# Antibody Fv variants against a Streptomyces CPCC domain protein

The target was a cysteine-rich CPCC domain-containing protein from Streptomyces, possibly a single domain of it: MRSAEDEDVCRVCGYTDGDLFFEDTWPTHIICPCCSWESGTQALGLEGTREYRGYWTGQGAPWFSPLARPKDWDLLAQLQNIPPHWR

The starting Fv, numbered sequentially along each chain, was: VH: QVQLQQSGPRLVRPSQTLSLTCAISGDSVSNSLAPYSWIRQSPSRGLEWLGRTYFMFMWLNDYAVSVKSRITVNPDTSRNQFTLQLNSVTPEDTALYYCARAEASPERGPVGPFEYWGQGTLVTVSS VL: QSALTQPASVSGSPGQSITISCTGTSSDVGQLLNVNWYQQHPDKAPKVLLYEVSKRASGVSSRFSGSKSGNTASLTISGLQAEDQADYHCSSPTKSLPTVFGGGTKLTVL

Predicted starting complex, target first:
Amino acid sequence: MRSAEDEDVCRVCGYTDGDLFFEDTWPTHIICPCCSWESGTQALGLEGTREYRGYWTGQGAPWFSPLARPKDWDLLAQLQNIPPHWR
Amino acid sequence: QVQLQQSGPRLVRPSQTLSLTCAISGDSVSNSLAPYSWIRQSPSRGLEWLGRTYFMFMWLNDYAVSVKSRITVNPDTSRNQFTLQLNSVTPEDTALYYCARAEASPERGPVGPFEYWGQGTLVTVSS
Amino acid sequence: QSALTQPASVSGSPGQSITISCTGTSSDVGQLLNVNWYQQHPDKAPKVLLYEVSKRASGVSSRFSGSKSGNTASLTISGLQAEDQADYHCSSPTKSLPTVFGGGTKLTVL
Repeated sequence: MRSAEDEDVCRVCGYTDGDLFFEDTWPTHIICPCCSWESGTQALGLEGTREYRGYWTGQGAPWFSPLARPKDWDLLAQLQNIPPHWR
Repeated sequence: QVQLQQSGPRLVRPSQTLSLTCAISGDSVSNSLAPYSWIRQSPSRGLEWLGRTYFMFMWLNDYAVSVKSRITVNPDTSRNQFTLQLNSVTPEDTALYYCARAEASPERGPVGPFEYWGQGTLVTVSS
Repeated sequence: QSALTQPASVSGSPGQSITISCTGTSSDVGQLLNVNWYQQHPDKAPKVLLYEVSKRASGVSSRFSGSKSGNTASLTISGLQAEDQADYHCSSPTKSLPTVFGGGTKLTVL
């Protein structure tokens, strides 16, 4: 059941596949297959999220799980998925 | 095959710093698929997760609230080990200390359980 | 008090089934989505039995099963054997920490 407090988009990199990073404000503790961010335990506020994103993109935006990478993946398009608050 | 070997003193006096080392073989302390933790066990509190270190494009730590003001967990990549430092110890810190490794699946999913443990070090905090 | 509550002890006879509960006792534990179970014999480090509530670790007998309902996870051991006598620990992430352990349960096989 979806809640308005659910988050299915990675705050760092904009990855989404329908699975939840937060369910009704509770972290699911899954690891983003793209940027490796773990919901809930890497206590990143907005500034920490931007710093992590900077390190990740500065190293070429590698995928944590390369098999999850779409064949025609476009970094800039994915970054546009990031919720405005986390940009 | 991953193995964890602990070392450090078994007796520490109150107010001093407890320092333990966990040497890793068969894996790297900087392996982003393998967060490394310290866990302690006492009869009164059972198992207590203390903190971890791991590398995800930068070095990161998470610490339990109960020890956050006194704990540091540091990697040492040149020696492939990680350390626990717990400052200002009291007799309440007497426990059997373990280092342990969890696995982060390369497929999507939560961080796995602790499948690899060191041999344990019983540390007594006493005058 | 731990955020996860387990009974201090449980006993059973060989061949019986027993269940050990692990109940979230604070708002920080939430829905218990990723509960792990460990078995610990005397003088040994804990060994993984179950992860993600009900998945068995490699080499673990199907006599060990797990479930959850609400804020309570359960470990069930069927066909009790003498070697099952051990301490059992549950663990879960919290809202802000990757792991907290329950207080542990001593299982005695009579």

All structures and effects on binding described here were computed, and none was measured.

## Candidate 1: VH R108A

VH R108, in CDR-H3, formed salt bridges with target D17 and D19 and lay against P33. With alanine there, the candidate ranked worse than the starting design, which was retained. No reliable pose emerged, but losing a long, positively charged side chain beside an acidic loop was a plausible cause.

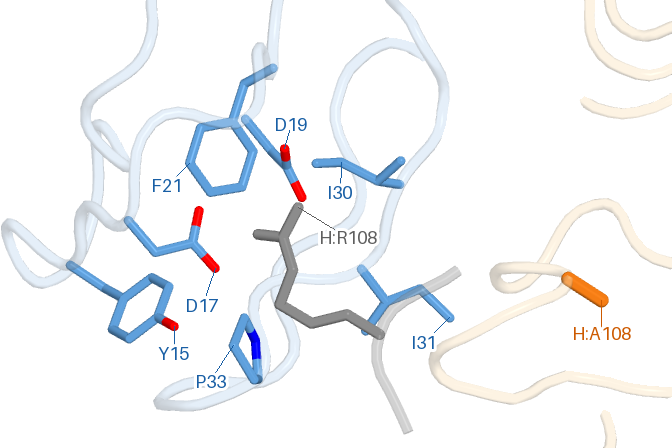
VH R108A laid onto the earlier pose near target D17, D19 and P33, with the old side chain gray, the new one orange and target residues blue. Only one of the repeated predictions is pictured each time, with dashes for its possible hydrogen bonds; a bond that most other predictions lack is treated as absent in the text.

## Candidate 2: VL Q31Y

VL Q31, in CDR-L1, only grazed target E23. Exchanging it for tyrosine left the ranking about the same, and glutamine stayed. The Fv adopted a different pose in which the ring found no lasting contact, so its extra surface apparently went unused.

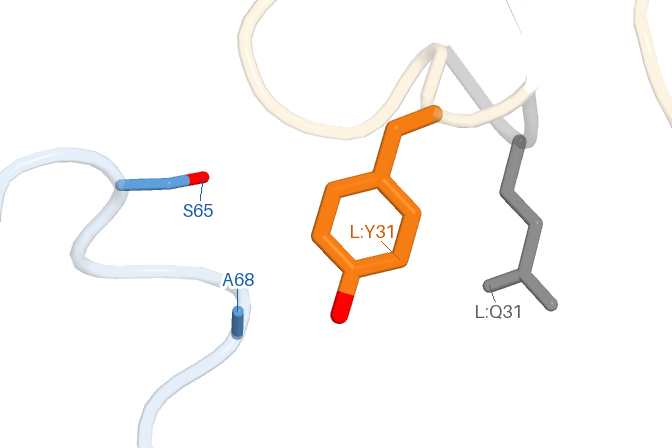
VL Q31Y near target S65 and A68, with the old binder laid onto the new pose.

## Candidate 3: VH M56N and VH G109R

VH M56, in CDR-H2, rested against target S36 and Y52, while VH G109, in CDR-H3, brushed I30 and I31. With asparagine and arginine in their places, the candidate ranked better and became the best design so far.

VH N56 kept the contact with target Y52 and hydrogen-bonded to the S36 backbone, and neighboring VH F57 gained contact with target Y55. VH R109 only skimmed target H29, I30 and I31. A short amide satisfying a backbone group offered the likelier explanation, although this pair alone could not assign the credit.

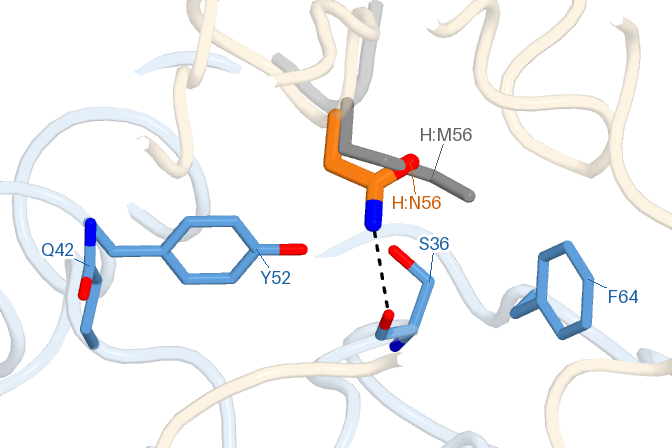
VH M56N with target S36, Q42, Y52 and F64.

## Candidate 4: VH R108L and VL L97I

VH R108 still paired with target D17 and D19 and touched P33, and VL L97, in CDR-L3, lightly met H29 and Q42. The candidate ranked about level with the best design so far, and neither change was kept.

VH L108 lay against target D19 and P33, while VL I97 grazed Q42. VH V111 gained contact with target I31 and a backbone hydrogen bond with H29, and VH P106 reached F64. This packing may have offset the lost salt bridges, suggesting that charge at VH 108 was dispensable in this background.

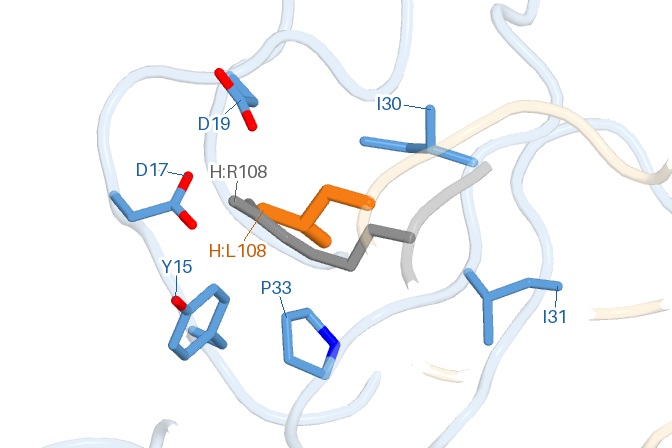
VH R108L with target D17, D19, I31 and P33.

## Candidate 5: VH N56E and VL P93N

VH N56 bonded to the target S36 backbone and touched Y52, and VL P93, in CDR-L3, sat against H29. Substituting glutamate and asparagine gave a candidate that ranked far worse and was set aside.

Its pose was too uncertain to interpret. Charged glutamate cannot donate a side-chain hydrogen bond as asparagine can, and removing proline may have loosened CDR-L3. Either change, or both, could have been responsible.

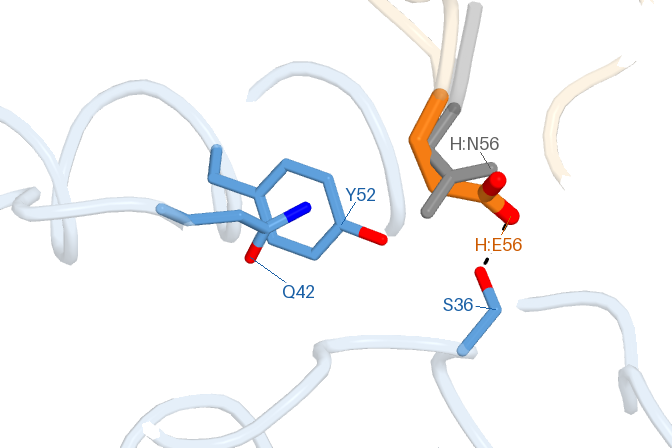
VH N56E with target S36, Q42 and Y52.

## Candidate 6: VH P110R

VH P110, in CDR-H3, made only glancing contact with target T28 and H29. The arginine variant ranked better and was carried forward as the best design so far.

VH R110 hydrogen-bonded to the target T28 backbone and leaned on I30. Next door, VH R109 formed salt bridges with target D17 and D19, and VH P106 gained contact with F64. Arginine supplied reach and hydrogen-bond donors, while releasing proline's backbone constraint may have let the loop settle differently.

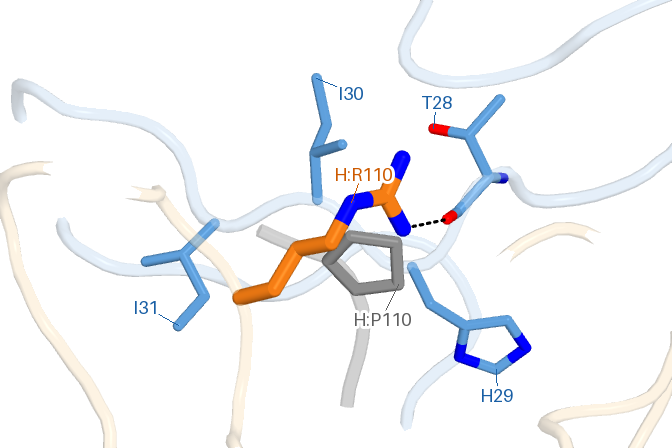
VH P110R with target T28, H29, I30 and I31.

## Candidate 7: VH S105D

VH S105, also in CDR-H3, just reached target F64. Aspartate made little difference to the ranking and was not adopted. It held no stable contact, and VH R110 lost its packing against target I30. An aromatic neighbor probably had little to offer a carboxylate.

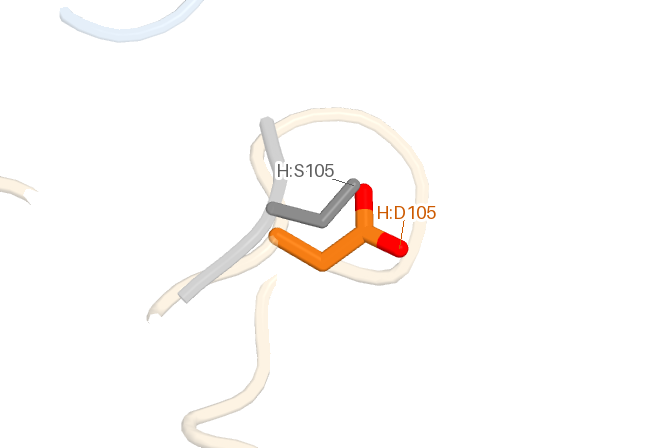
VH S105D, with no target residue close enough to be drawn.

## Candidate 8: VL V29P

VL V29, in CDR-L1, brushed target W26. With proline there, the candidate ranked about the same, so valine remained. The proline ring did settle against the tryptophan, usually a favorable pairing, but the added contact seemed too minor to matter.

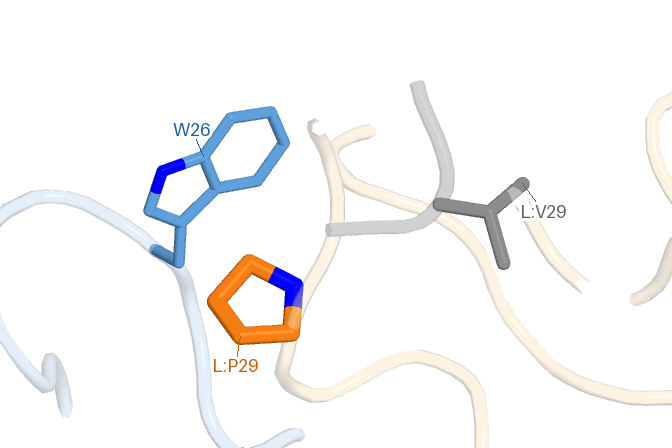
VL V29P beside target W26, with the old binder laid onto the new pose.

## Candidate 9: VL G30W and VL K95I

VL G30, in CDR-L1, grazed target W26, and VL K95, in CDR-L3, rested against it. Tryptophan and isoleucine left the ranking essentially unmoved, and both were dropped. Each new side chain contacted target W26, with VL I95 also reaching P27. More hydrophobic surface around this loop apparently brought no net benefit.

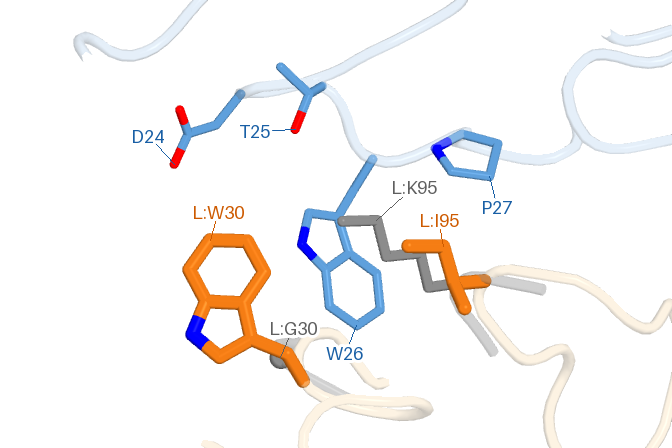
VL G30W and VL K95I with target D24, T25, W26 and P27.

## Candidate 10: VL S27Y and VL G30W

VL S27 and G30, both in CDR-L1, had only marginal contact with target W26. The doubly aromatic candidate ranked on a par with the best design so far and did not replace it.

VL W30 again lay against target W26, VL Y27 scarcely reached it, and VH N56 gained a hydrogen bond to target Y52. The contacts did not explain why these additions went unrewarded.

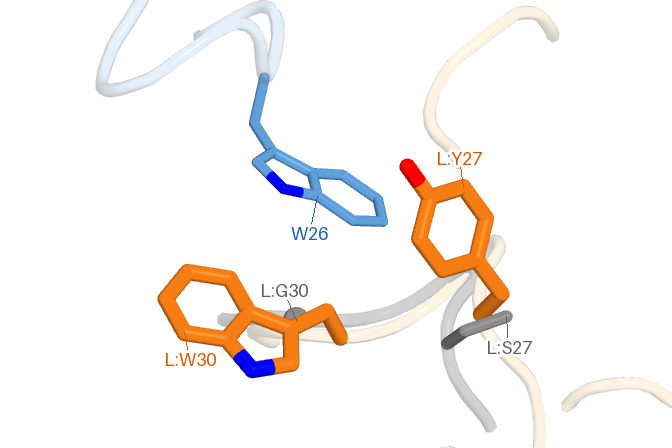
VL S27Y and VL G30W beside target W26.

## Candidate 11: VH R109P and VL S27D

VH R109 formed salt bridges with target D17 and D19, touched P33, and bonded to the I31 backbone through both its side chain and its own backbone. VL S27 skimmed target W26. With proline and aspartate, the candidate ranked worse and was discarded.

The pose shifted, leaving VH P109 against target H29 and VL D27 still skimming W26. VH R52 lost its salt bridge to target E38, VH L60 its contact with Y52, and VH R110 its bond to T28. New hydrogen bonds from VH N56 to target Q42 and Y52, and contact between VH R110 and target E38, evidently did not compensate. Proline, which lacks a backbone NH and restricts loop shape, was a plausible cause, though the VL change was not tested alone.

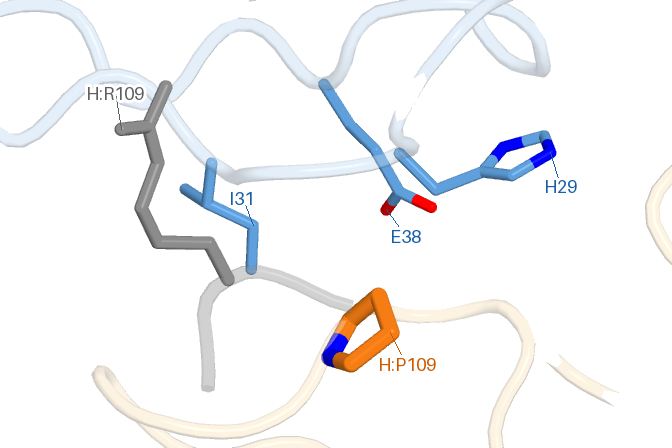
VH R109P near target H29, I31 and E38, with the old binder laid onto the new pose.

## Candidate 12: VH R109G

This change restored glycine at VH 109, removing the side chain that met target D17, D19, I31 and P33. The candidate ranked about the same, and arginine stayed.

VH G109 preserved the backbone-to-backbone hydrogen bond with target I31, and VH Y54 gained a hydrogen bond to Q42. Since glycine kept the backbone bond and proline did not, that bond may have mattered more than the salt bridges. The result also pointed toward VH M56N as the useful change in candidate 3, although the background now differed.

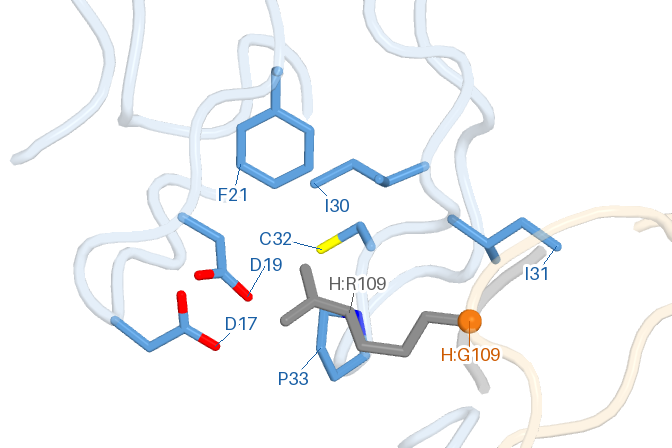
VH R109G with target D17, D19, I31 and P33.

## Candidate 13: VH N61V

VH N61, in CDR-H2, had no persistent contact with the target. Valine ranked neither clearly better nor worse and was not kept. It too stayed out of contact, which probably explained the result. VH R110 lost its packing against target I30, again at no evident cost.

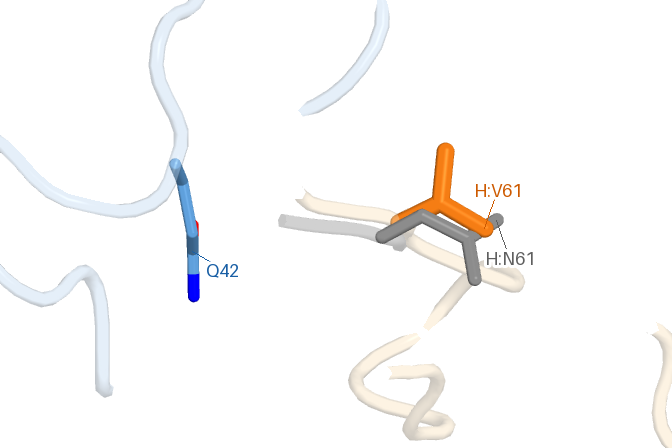
VH N61V near target Q42.

## Candidate 14: VH P35R

VH P35, in CDR-H1, had no persistent contact with the target either. With arginine there, the candidate ranked far better and became the best design so far.

VH R35 itself only grazed target I31 and E38. Elsewhere, VH N56 gained a hydrogen bond to target Y52, VH A104 met F64, and the VH P106 backbone bonded to S65. VH R109 lost its side-chain bond to target I31, and VH R110 its packing against I30. Positive charge near target E38 may have helped, or removing proline may have let the loops rearrange. The arginine's own contacts did not explain so large a gain.

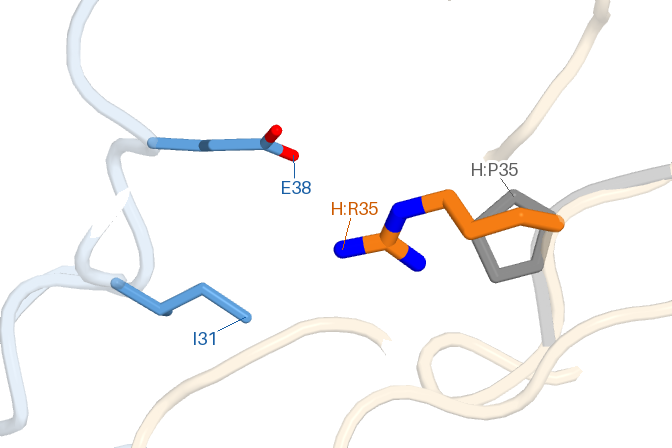
VH P35R with target I31 and E38.

## Candidate 15: VH F57M and VL S96T

VH F57, in CDR-H2, nestled among target Y52, Y55, W56, Q59 and P62, with its backbone bonded to Q59. VL S96, in CDR-L3, brushed target G40 and T41. The ranking hardly moved with methionine and threonine, and neither was adopted.

VH M57 kept the backbone bond and the packing against target Y52, W56 and P62, while VH L60 lost contact with Y52. VL T96 made the same faint contacts as serine. A flexible hydrophobic side chain seemed able to do most of the ring's work.

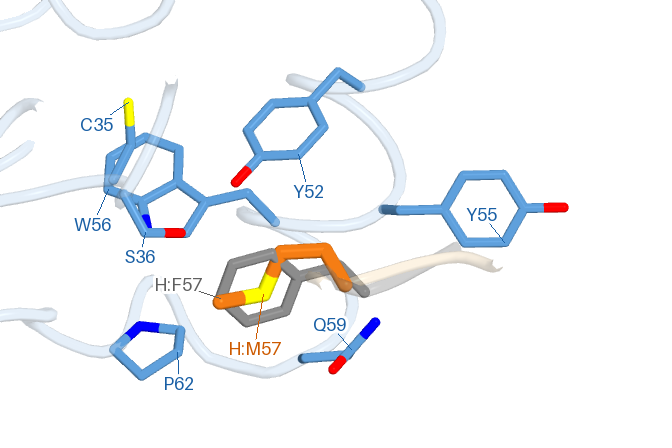
VH F57M with target Y52, Y55, W56, Q59 and P62.

## The final design

Candidate 14 was the best overall and ranked far better than the start. It carried VH P35R, M56N, G109R and P110R, with VL unchanged.

Its sequence was: VH: QVQLQQSGPRLVRPSQTLSLTCAISGDSVSNSLARYSWIRQSPSRGLEWLGRTYFNFMWLNDYAVSVKSRITVNPDTSRNQFTLQLNSVTPEDTALYYCARAEASPERRRVGPFEYWGQGTLVTVSS VL: QSALTQPASVSGSPGQSITISCTGTSSDVGQLLNVNWYQQHPDKAPKVLLYEVSKRASGVSSRFSGSKSGNTASLTISGLQAEDQADYHCSSPTKSLPTVFGGGTKLTVL

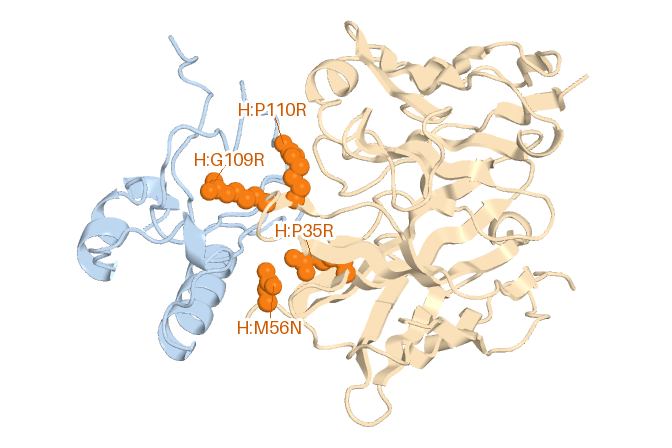
The whole final complex, with the target pale blue, the binder pale orange and the side chains that differ from the start as orange spheres.

## What this target wanted from a binder

In the confidently predicted final interface, CDR-H2 covered the target's aromatic helix around Y52, Y55 and W56. The predictions favored a short amide at VH 56, bonding to target S36 and Y52, beside hydrophobic side chains at VH 57, 58 and 60. Methionine was tolerated at VH 57, and the other two were never varied. Nearby, VH R52 paired with target E38 and VH Y54 bonded to Q42.

The clearest predicted gains came from arginine in place of proline at VH 35, near target E38, and at VH 110, beside T28. VH 109 appeared to need a backbone able to bond with target I31 more than it needed a charge. VH L33, A104 and P106 supplied nonpolar contact with target F64, while VL P93, T94 and K95 held the loop from W26 to H29.

The predictions disfavored alanine at VH 108 in the starting background, VH N56E together with VL P93N, and VH R109P together with VL S27D. Extra hydrophobic bulk around target W26 added contacts but no predicted advantage.